# Designing a minibinder for an ISXO2-like transposase domain

How do you grip a surface that is both charged and greasy? This site on a bacterial ISXO2-like transposase domain-containing protein mixes lysines and arginines with aromatic rings, spread over helices and loops. A binder must cover the rings while compensating any polar group it takes away from water.

The target: MLSNKFTINDFNKKYPDDDACIAEIFNKKFGSLKECPECKKPFKYYKVNNRKCYACQFCANQIYPLANTIFHKSDTPIRLWFYAIFLFSASKNGVSAKELERQLGVTYKTAWRIAKQIRMLFEENGKQLDNTAEADETYIGGKKRGGKRGRGAENKTPVIGIVERQGSVIAQVTQHTKSSVIKPFIKNHLKIGANLMTDEYKSYGTMTEYNHQKVNHGARQWVNGLAYTNTIEGFWSQLKRSIDGTYHAVSPKYLQQYVNEFAWRYNNRFYKSVFHFLVANI

The starting minibinder, 92 residues long: MKSFIKVLSEIADKDSENAYKAEKFMYDLDEAADDASDDGDDGLDNMSDEEELKFVAKLLKKLKDKKVVKDILSLVAKYYPDEYDELIKYMQ

Folding the sequences together gives this model.
Amino acid sequence: MLSNKFTINDFNKKYPDDDACIAEIFNKKFGSLKECPECKKPFKYYKVNNRKCYACQFCANQIYPLANTIFHKSDTPIRLWFYAIFLFSASKNGVSAKELERQLGVTYKTAWRIAKQIRMLFEENGKQLDNTAEADETYIGGKKRGGKRGRGAENKTPVIGIVERQGSVIAQVTQHTKSSVIKPFIKNHLKIGANLMTDEYKSYGTMTEYNHQKVNHGARQWVNGLAYTNTIEGFWSQLKRSIDGTYHAVSPKYLQQYVNEFAWRYNNRFYKSVFHFLVANI
Amino acid sequence: MKSFIKVLSEIADKDSENAYKAEKFMYDLDEAADDASDDGDDGLDNMSDEEELKFVAKLLKKLKDKKVVKDILSLVAKYYPDEYDELIKYMQ
Repeated sequence: MLSNKFTINDFNKKYPDDDACIAEIFNKKFGSLKECPECKKPFKYYKVNNRKCYACQFCANQIYPLANTIFHKSDTPIRLWFYAIFLFSASKNGVSAKELERQLGVTYKTAWRIAKQIRMLFEENGKQLDNTAEADETYIGGKKRGGKRGRGAENKTPVIGIVERQGSVIAQVTQHTKSSVIKPFIKNHLKIGANLMTDEYKSYGTMTEYNHQKVNHGARQWVNGLAYTNTIEGFWSQLKRSIDGTYHAVSPKYLQQYVNEFAWRYNNRFYKSVFHFLVANI
Repeated sequence: MKSFIKVLSEIADKDSENAYKAEKFMYDLDEAADDASDDGDDGLDNMSDEEELKFVAKLLKKLKDKKVVKDILSLVAKYYPDEYDELIKYMQ
């Protein structure tokens, strides 16, 4: 775990040039190796001058740390990419392509592509929740007048989610919110036997695999029990504000990348600095 | 001349009802350029603005989904008639 705070001064000291950035990636991906993968002698690799690779001191096998990373198809200096990741790590609400264009001094096309690639770092796989969780859905988009009228208006895009109280959220863009979609989603992401809370006005049905309680959405829950859904509702509010404030209408295919970003920000909300967590996901 | 990615982004800002069409095409364009590039090429990022527009013209000519073609051409014509005229020239 890195320090609680990682400032721009710390960034500038640690990453003075591209080689420092490439070394960070090399060490994260290959630093635990005991042997060269080619010759099997002790792992002793050196940086090749003027190239983005390391070579084995014994057999000259080359490792390109940036291969198969978000940096593919880019000639933008790696330090600028690291600075963009730093900006994303410091932001509560994401970073627009216009902001990156201004901060990095690159073209808008390059800034847009950098932002798109960095959003891949927010993906979390294999997460399973337990204990006490809330499940719900929300709808994103369709904000303009023309999109909201009832005469064949475009539908908002549904997002389903489940949050473990004092824990993590998982959220997924979907085509509809019928039980045929949401029940498998809950089963895939919540351990059997957990406490499951849902809004009584939403039709999930009863899921007997869980200690399933339905709550009155419009009333405070004074009960000594655990039946409320305020946690998932708080996440939805944050998600909607962030998308509206920083990002605009996007296709459902790419909406998942933004949902992943804000789920990740929620899951890491108690850390003061998460820059190195993002770099580790490269 | 502006990058076509910038044109699409500005259309999305100006036309909120149709923004999703422009933004989706931005991503599809980047994927198509990436798929069309050889190993070691930088795809869309290294294209000049003129090369990018020529690539967009080729992509639009090949697309089977003619609704997407019509939607993009209509939006570009509405907000960026000079770029529309250049795009049409390359599609001929």

All structures and binding effects here are model predictions, and experiments might disagree. Each design is built on and compared with the incumbent, the best design so far. Mutations are always in the binder.

Design 1. The affinity of the variant combining Ser3 to Glu and Lys6 to Val is predicted to fall far behind the incumbent's. Loop residue Ser3 only grazes the target's Lys109, while Lys6, in helix 1, rests against its Tyr108. The variant cannot be placed reliably on the target, and neither mutation can be blamed individually.

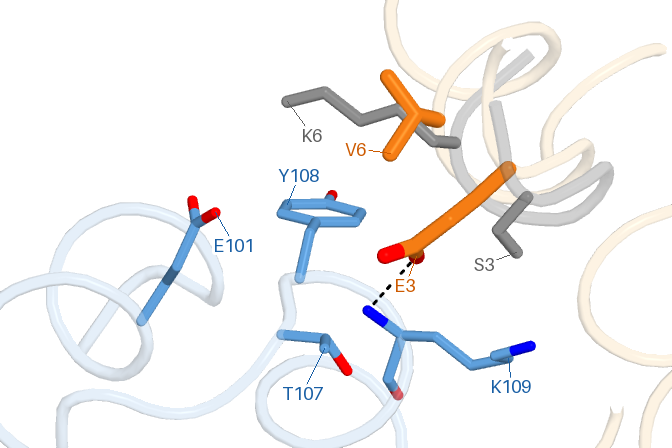
Ser3 to Glu and Lys6 to Val near the target's Tyr108 and Lys109, with old side chains gray, new ones orange and target residues blue. Each close-up shows one of several predicted models, with close polar atoms joined by dashes; the description keeps to bonds found in a majority of the models.

Design 2. With Tyr27 to Glu and Asn46 to Lys installed, the binder is modelled as far inferior. Tyr27, in helix 2, lies against the target's Trp112, Lys116 and Tyr254 and hydrogen-bonds to its Tyr258; loop residue Asn46 just brushes target Asp75. No dependable complex emerges. Losing the ring is the likelier cause, though the pairing leaves that open.

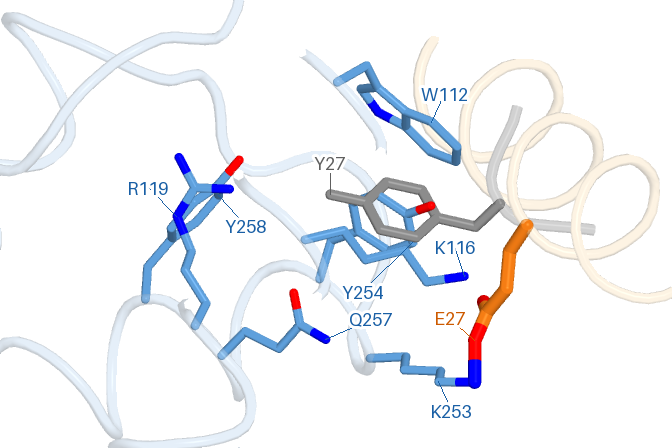
Tyr27 to Glu beside the target's Trp112, Lys116, Tyr254 and Tyr258.

Design 3. Glu52 to Ser is expected to lower affinity sharply. From helix 3, Glu52 forms a salt bridge with the target's Lys109. Serine is short and neutral, and the binding geometry becomes uncertain, suggesting that this charge pair helps hold the binder in place.

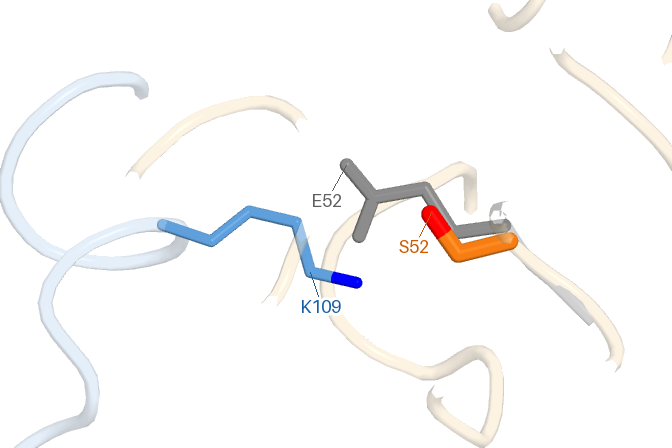
Glu52 to Ser, overlaid on the earlier pose, with target Lys109.

Design 4. As for Ile5 to Val with Asp13 to Thr, both in helix 1, predicted binding ends up worse. Valine keeps isoleucine's contacts with the target's Tyr108, Lys109 and Trp112, while threonine loses aspartate's faint touch on target His248. Either thinner packing or the missing charge could be responsible.

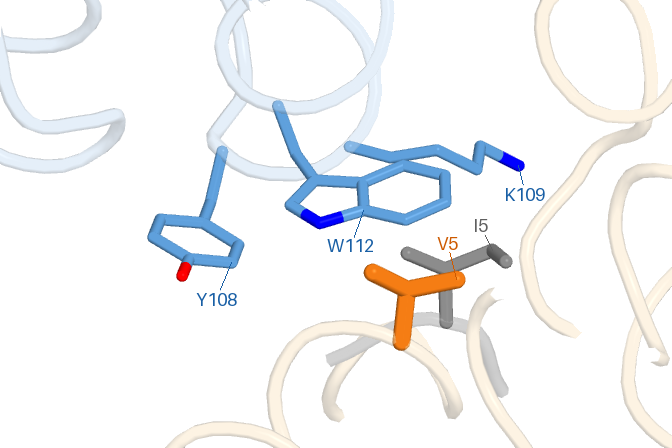
Ile5 to Val against the target's Tyr108, Lys109 and Trp112.

Design 5. The computed affinity of the Asp28 to Val variant comes out far behind. Asp28, in helix 2, hardly meets the target's Tyr254, yet the variant finds no convincing placement. So slight a contact does not explain the loss.

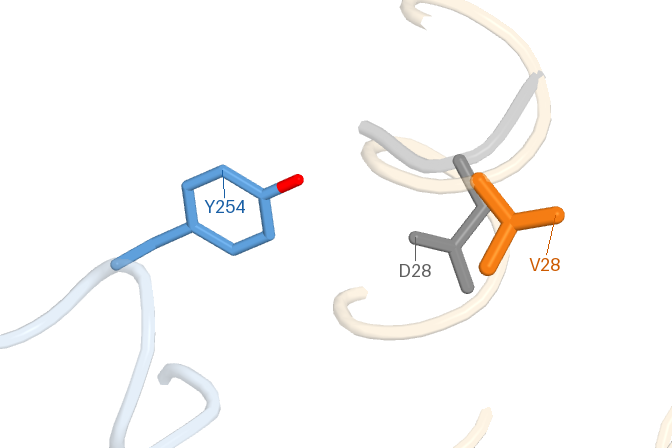
Asp28 to Val, overlaid on the earlier pose, with target Tyr254.

Design 6. With Asp28 to Trp in place, the prediction is a far inferior binder. A large ring might in principle stack on the target's Tyr254, but no reliable complex forms. Small and large hydrophobic replacements both fare badly, so the aspartate's charge or polarity may matter.

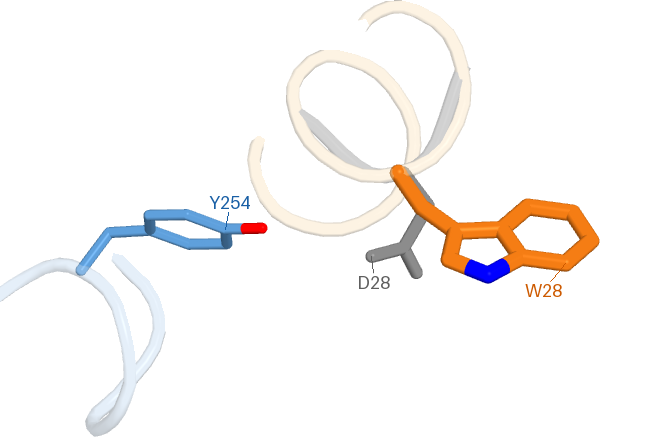
Asp28 to Trp, overlaid on the earlier pose, with target Tyr254.

Design 7. Glu52 to Arg is expected to cut affinity severely. It puts a positive charge where the target's Lys109 had a negative partner, and the binder's position becomes uncertain. The defect shared with serine is probably the missing carboxylate.

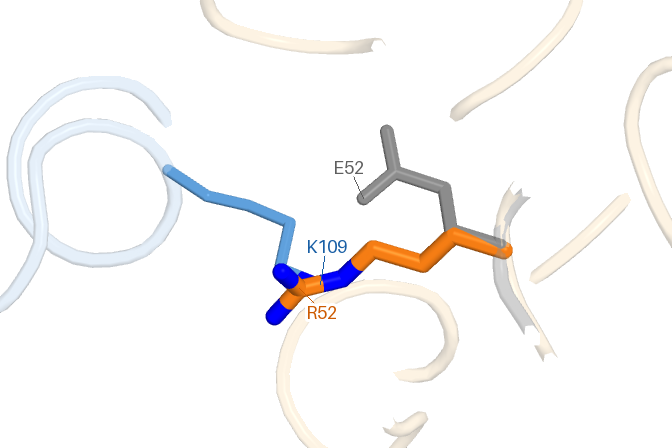
Glu52 to Arg, overlaid on the earlier pose, with target Lys109.

Design 8. For Asp30 to Glu, modelled binding ends up much worse. Asp30, in helix 2, sits against the target's Trp112 and forms salt bridges with its Arg113 and Lys116. Glutamate preserves the charge but yields no trustworthy complex; its extra methylene may push the carboxylate out of a snug position.

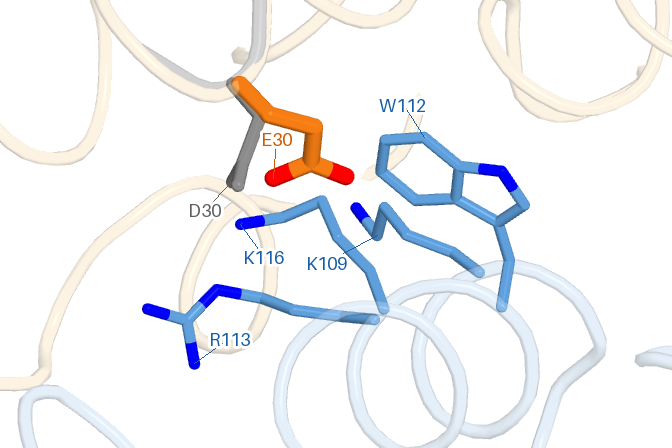
Asp30 to Glu, overlaid on the earlier pose, with the target's Trp112, Arg113 and Lys116.

Design 9. The predicted affinity of the Asp45 to Glu variant comes out ahead. In the loop after helix 2, Asp45 hydrogen-bonds to the target's Thr110. Glutamate still leans on Thr110 but now hydrogen-bonds to the target's Ser74 and Thr76, and to the backbone of its Asp75 and Thr76. Here the extra methylene seems to supply useful reach, and this design becomes the incumbent.

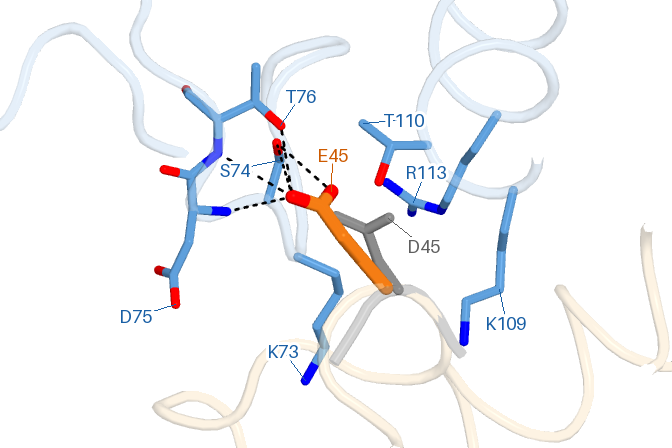
Asp45 to Glu among the target's Ser74, Asp75, Thr76 and Thr110.

Design 10. With Tyr27 to Trp installed, the binder is predicted to be inferior. Tryptophan keeps the packing on the target's Trp112, Lys116 and Tyr254 and extends to its Lys253 and Gln257. However, binder Glu45 loses its bond to the backbone of target Thr76, so the bulkier ring may shift the whole binder.

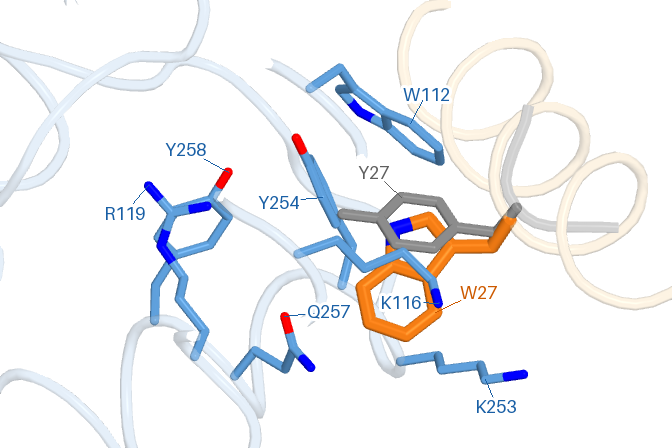
Tyr27 to Trp with the target's Trp112, Lys116, Lys253, Tyr254 and Gln257.

Design 11. Lys24 to Asn, in helix 2, is expected to raise affinity. Lysine rests on the target's Tyr254; asparagine keeps that contact, adds target Lys253 and hydrogen-bonds to target Ser251. Binder Asp28 also gains a salt bridge to Lys253 and a hydrogen bond with Tyr254. Removing a positive charge plausibly lets this basic loop settle closer. The mutation joins Glu45 in the incumbent.

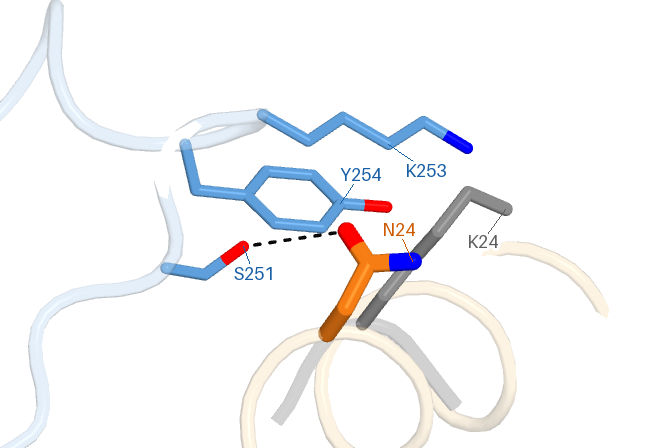
Lys24 to Asn beside the target's Ser251, Lys253 and Tyr254.

Design 12. As for Ser37 to Trp, in helix 2, computed binding stays about level. Serine hydrogen-bonds to the target's Lys73, whereas tryptophan makes no lasting contact. New backbone hydrogen bonds between binder Ala33 and Ala36 and that lysine may compensate. The incumbent keeps serine.

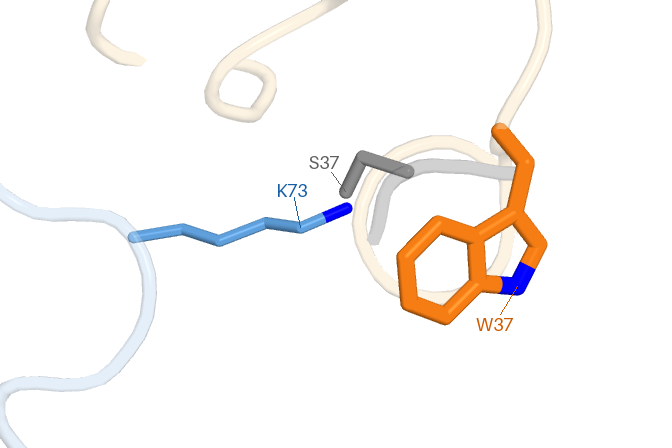
Ser37 to Trp near target Lys73.

Design 13. The modelled affinity of the variant pairing Ser9 to Ala with Ala19 to Lys comes out ahead. Ala9, in helix 1, gives up serine's hydrogen bond to the target's Tyr108 but still packs against it. Lys19, in helix 2, skims target Ala249, as alanine did, and now His248. These contacts do not explain the gain, and neither mutation is tested alone. Both carry forward.

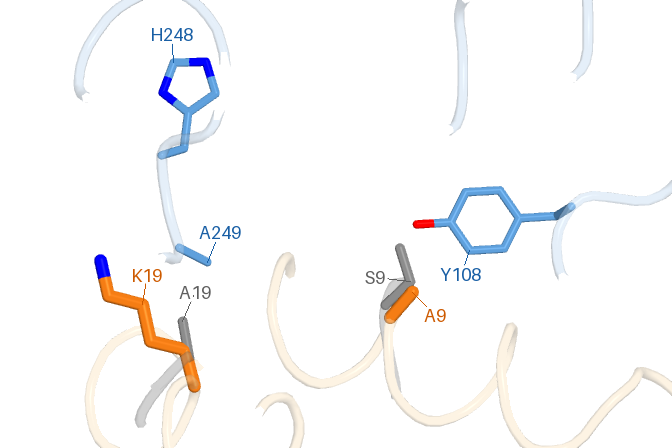
Ser9 to Ala and Ala19 to Lys with the target's Tyr108, His248 and Ala249.

Design 14. With Asp28 to Tyr introduced, the prediction is an inferior binder. Aspartate's salt bridge to the target's Lys253 and hydrogen bond to its Tyr254 give way to a glancing touch on Tyr254. Together with valine and tryptophan, this suggests the position needs its acid.

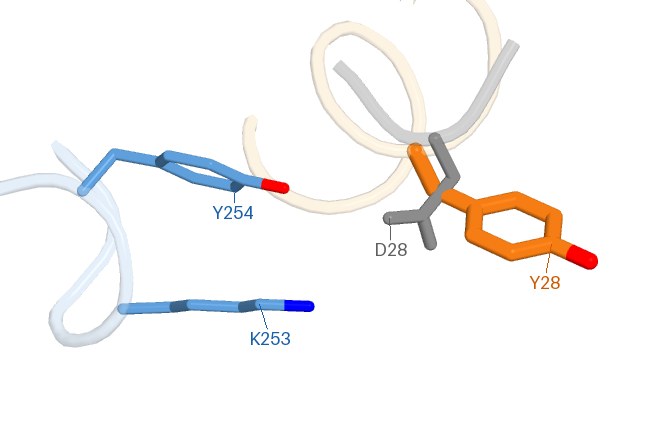
Asp28 to Tyr beside the target's Lys253 and Tyr254.

Design 15. Glu45 to Asn is expected to weaken affinity greatly. The hydrogen bonds to the target's Ser74, Asp75 and Thr76 vanish, leaving marginal contact with its Lys109, Thr110 and Arg113. Asparagine is short like the original aspartate and also uncharged, so both reach and charge probably count.

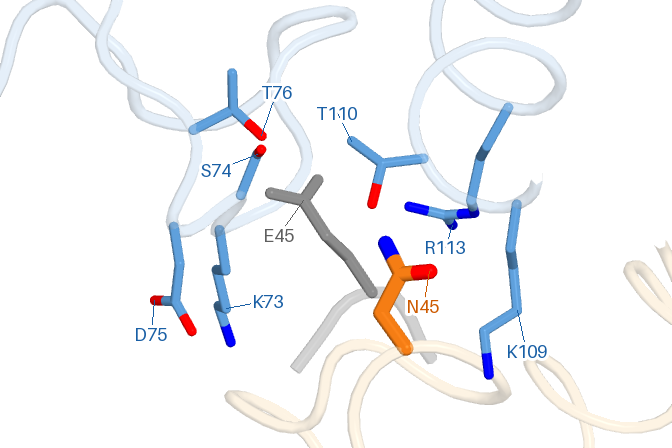
Glu45 to Asn with the target's Ser74, Asp75, Thr76 and Thr110.

Design 16. For Asn46 to Lys alone, predicted binding is about as good as before. Asparagine rests on the target's Asp75; lysine forms a salt bridge with it and also contacts target Lys73 and Ser74. Binder Glu45 loses its bond to the backbone of target Thr76, perhaps cancelling the benefit. Asn46 stays. This tolerance points toward Tyr27 to Glu as the trouble in design 2, although the background has changed.

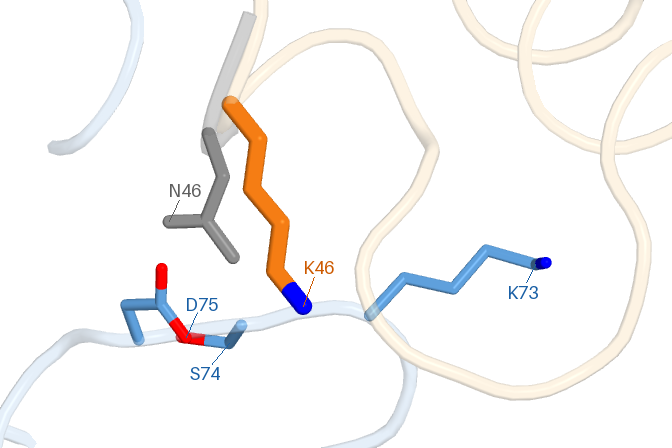
Asn46 to Lys with the target's Lys73, Ser74 and Asp75.

Design 17. The computed affinity of the Tyr27 to Lys variant falls far behind. Lysine still touches the target's Lys116 and Tyr254 and hydrogen-bonds to its Gln257, but loses Trp112 and Tyr258. Binder Asn24 also lets go of target Ser251. Given the glutamate and tryptophan results, this spot seems to suit a ring of tyrosine's size.

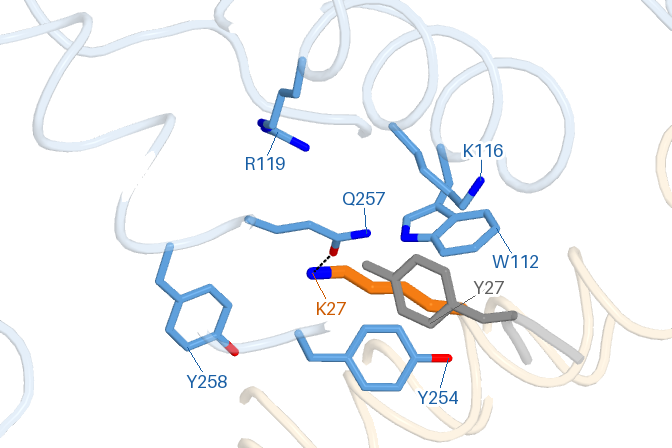
Tyr27 to Lys among the target's Trp112, Lys116, Tyr254, Gln257 and Tyr258.

The best overall is design 13, carrying Ser9 to Ala, Ala19 to Lys, Lys24 to Asn and Asp45 to Glu. It is predicted to bind far better than the start, with a confidently modelled interface.

Its sequence: MKSFIKVLAEIADKDSENKYKAENFMYDLDEAADDASDDGDDGLENMSDEEELKFVAKLLKKLKDKKVVKDILSLVAKYYPDEYDELIKYMQ

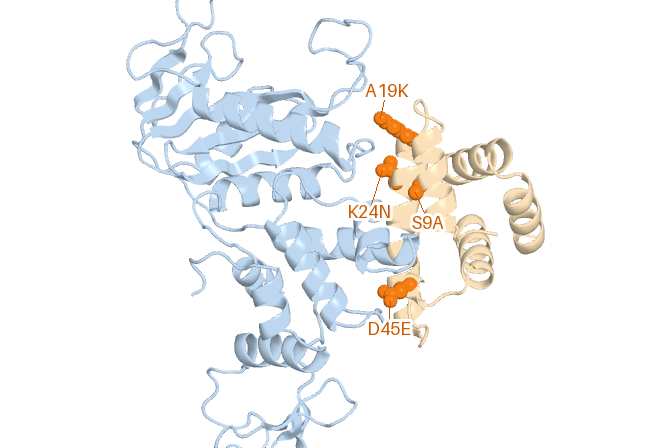
The final complex, with the target pale blue, the binder pale orange and side chains that differ from the start as orange spheres.

So what does this target want? The predictions favor nonpolar cover for its Tyr108 and Trp112, supplied by the binder's Ile5, Ala9 and Met26, with binder Tyr27 spanning Trp112 and Tyr254. Around that core they favor well-placed acids on the binder: Asp30 for the target's Arg113 and Lys116, Glu52 for its Lys109, and Asp28 for its Lys253. They also favor long, acidic Glu45 reaching the target's Ser74 to Thr76 loop, and neutral, polar Asn24 beside its Ser251.

Binder positions 37 and 46 look more forgiving. The predictions argue against removing those acids, lengthening Asp30, shortening Glu45, or giving position 27 a charge or a larger ring. Extra contacts alone are a poor guide, since a side chain that touches more of the target may loosen hydrogen bonds elsewhere.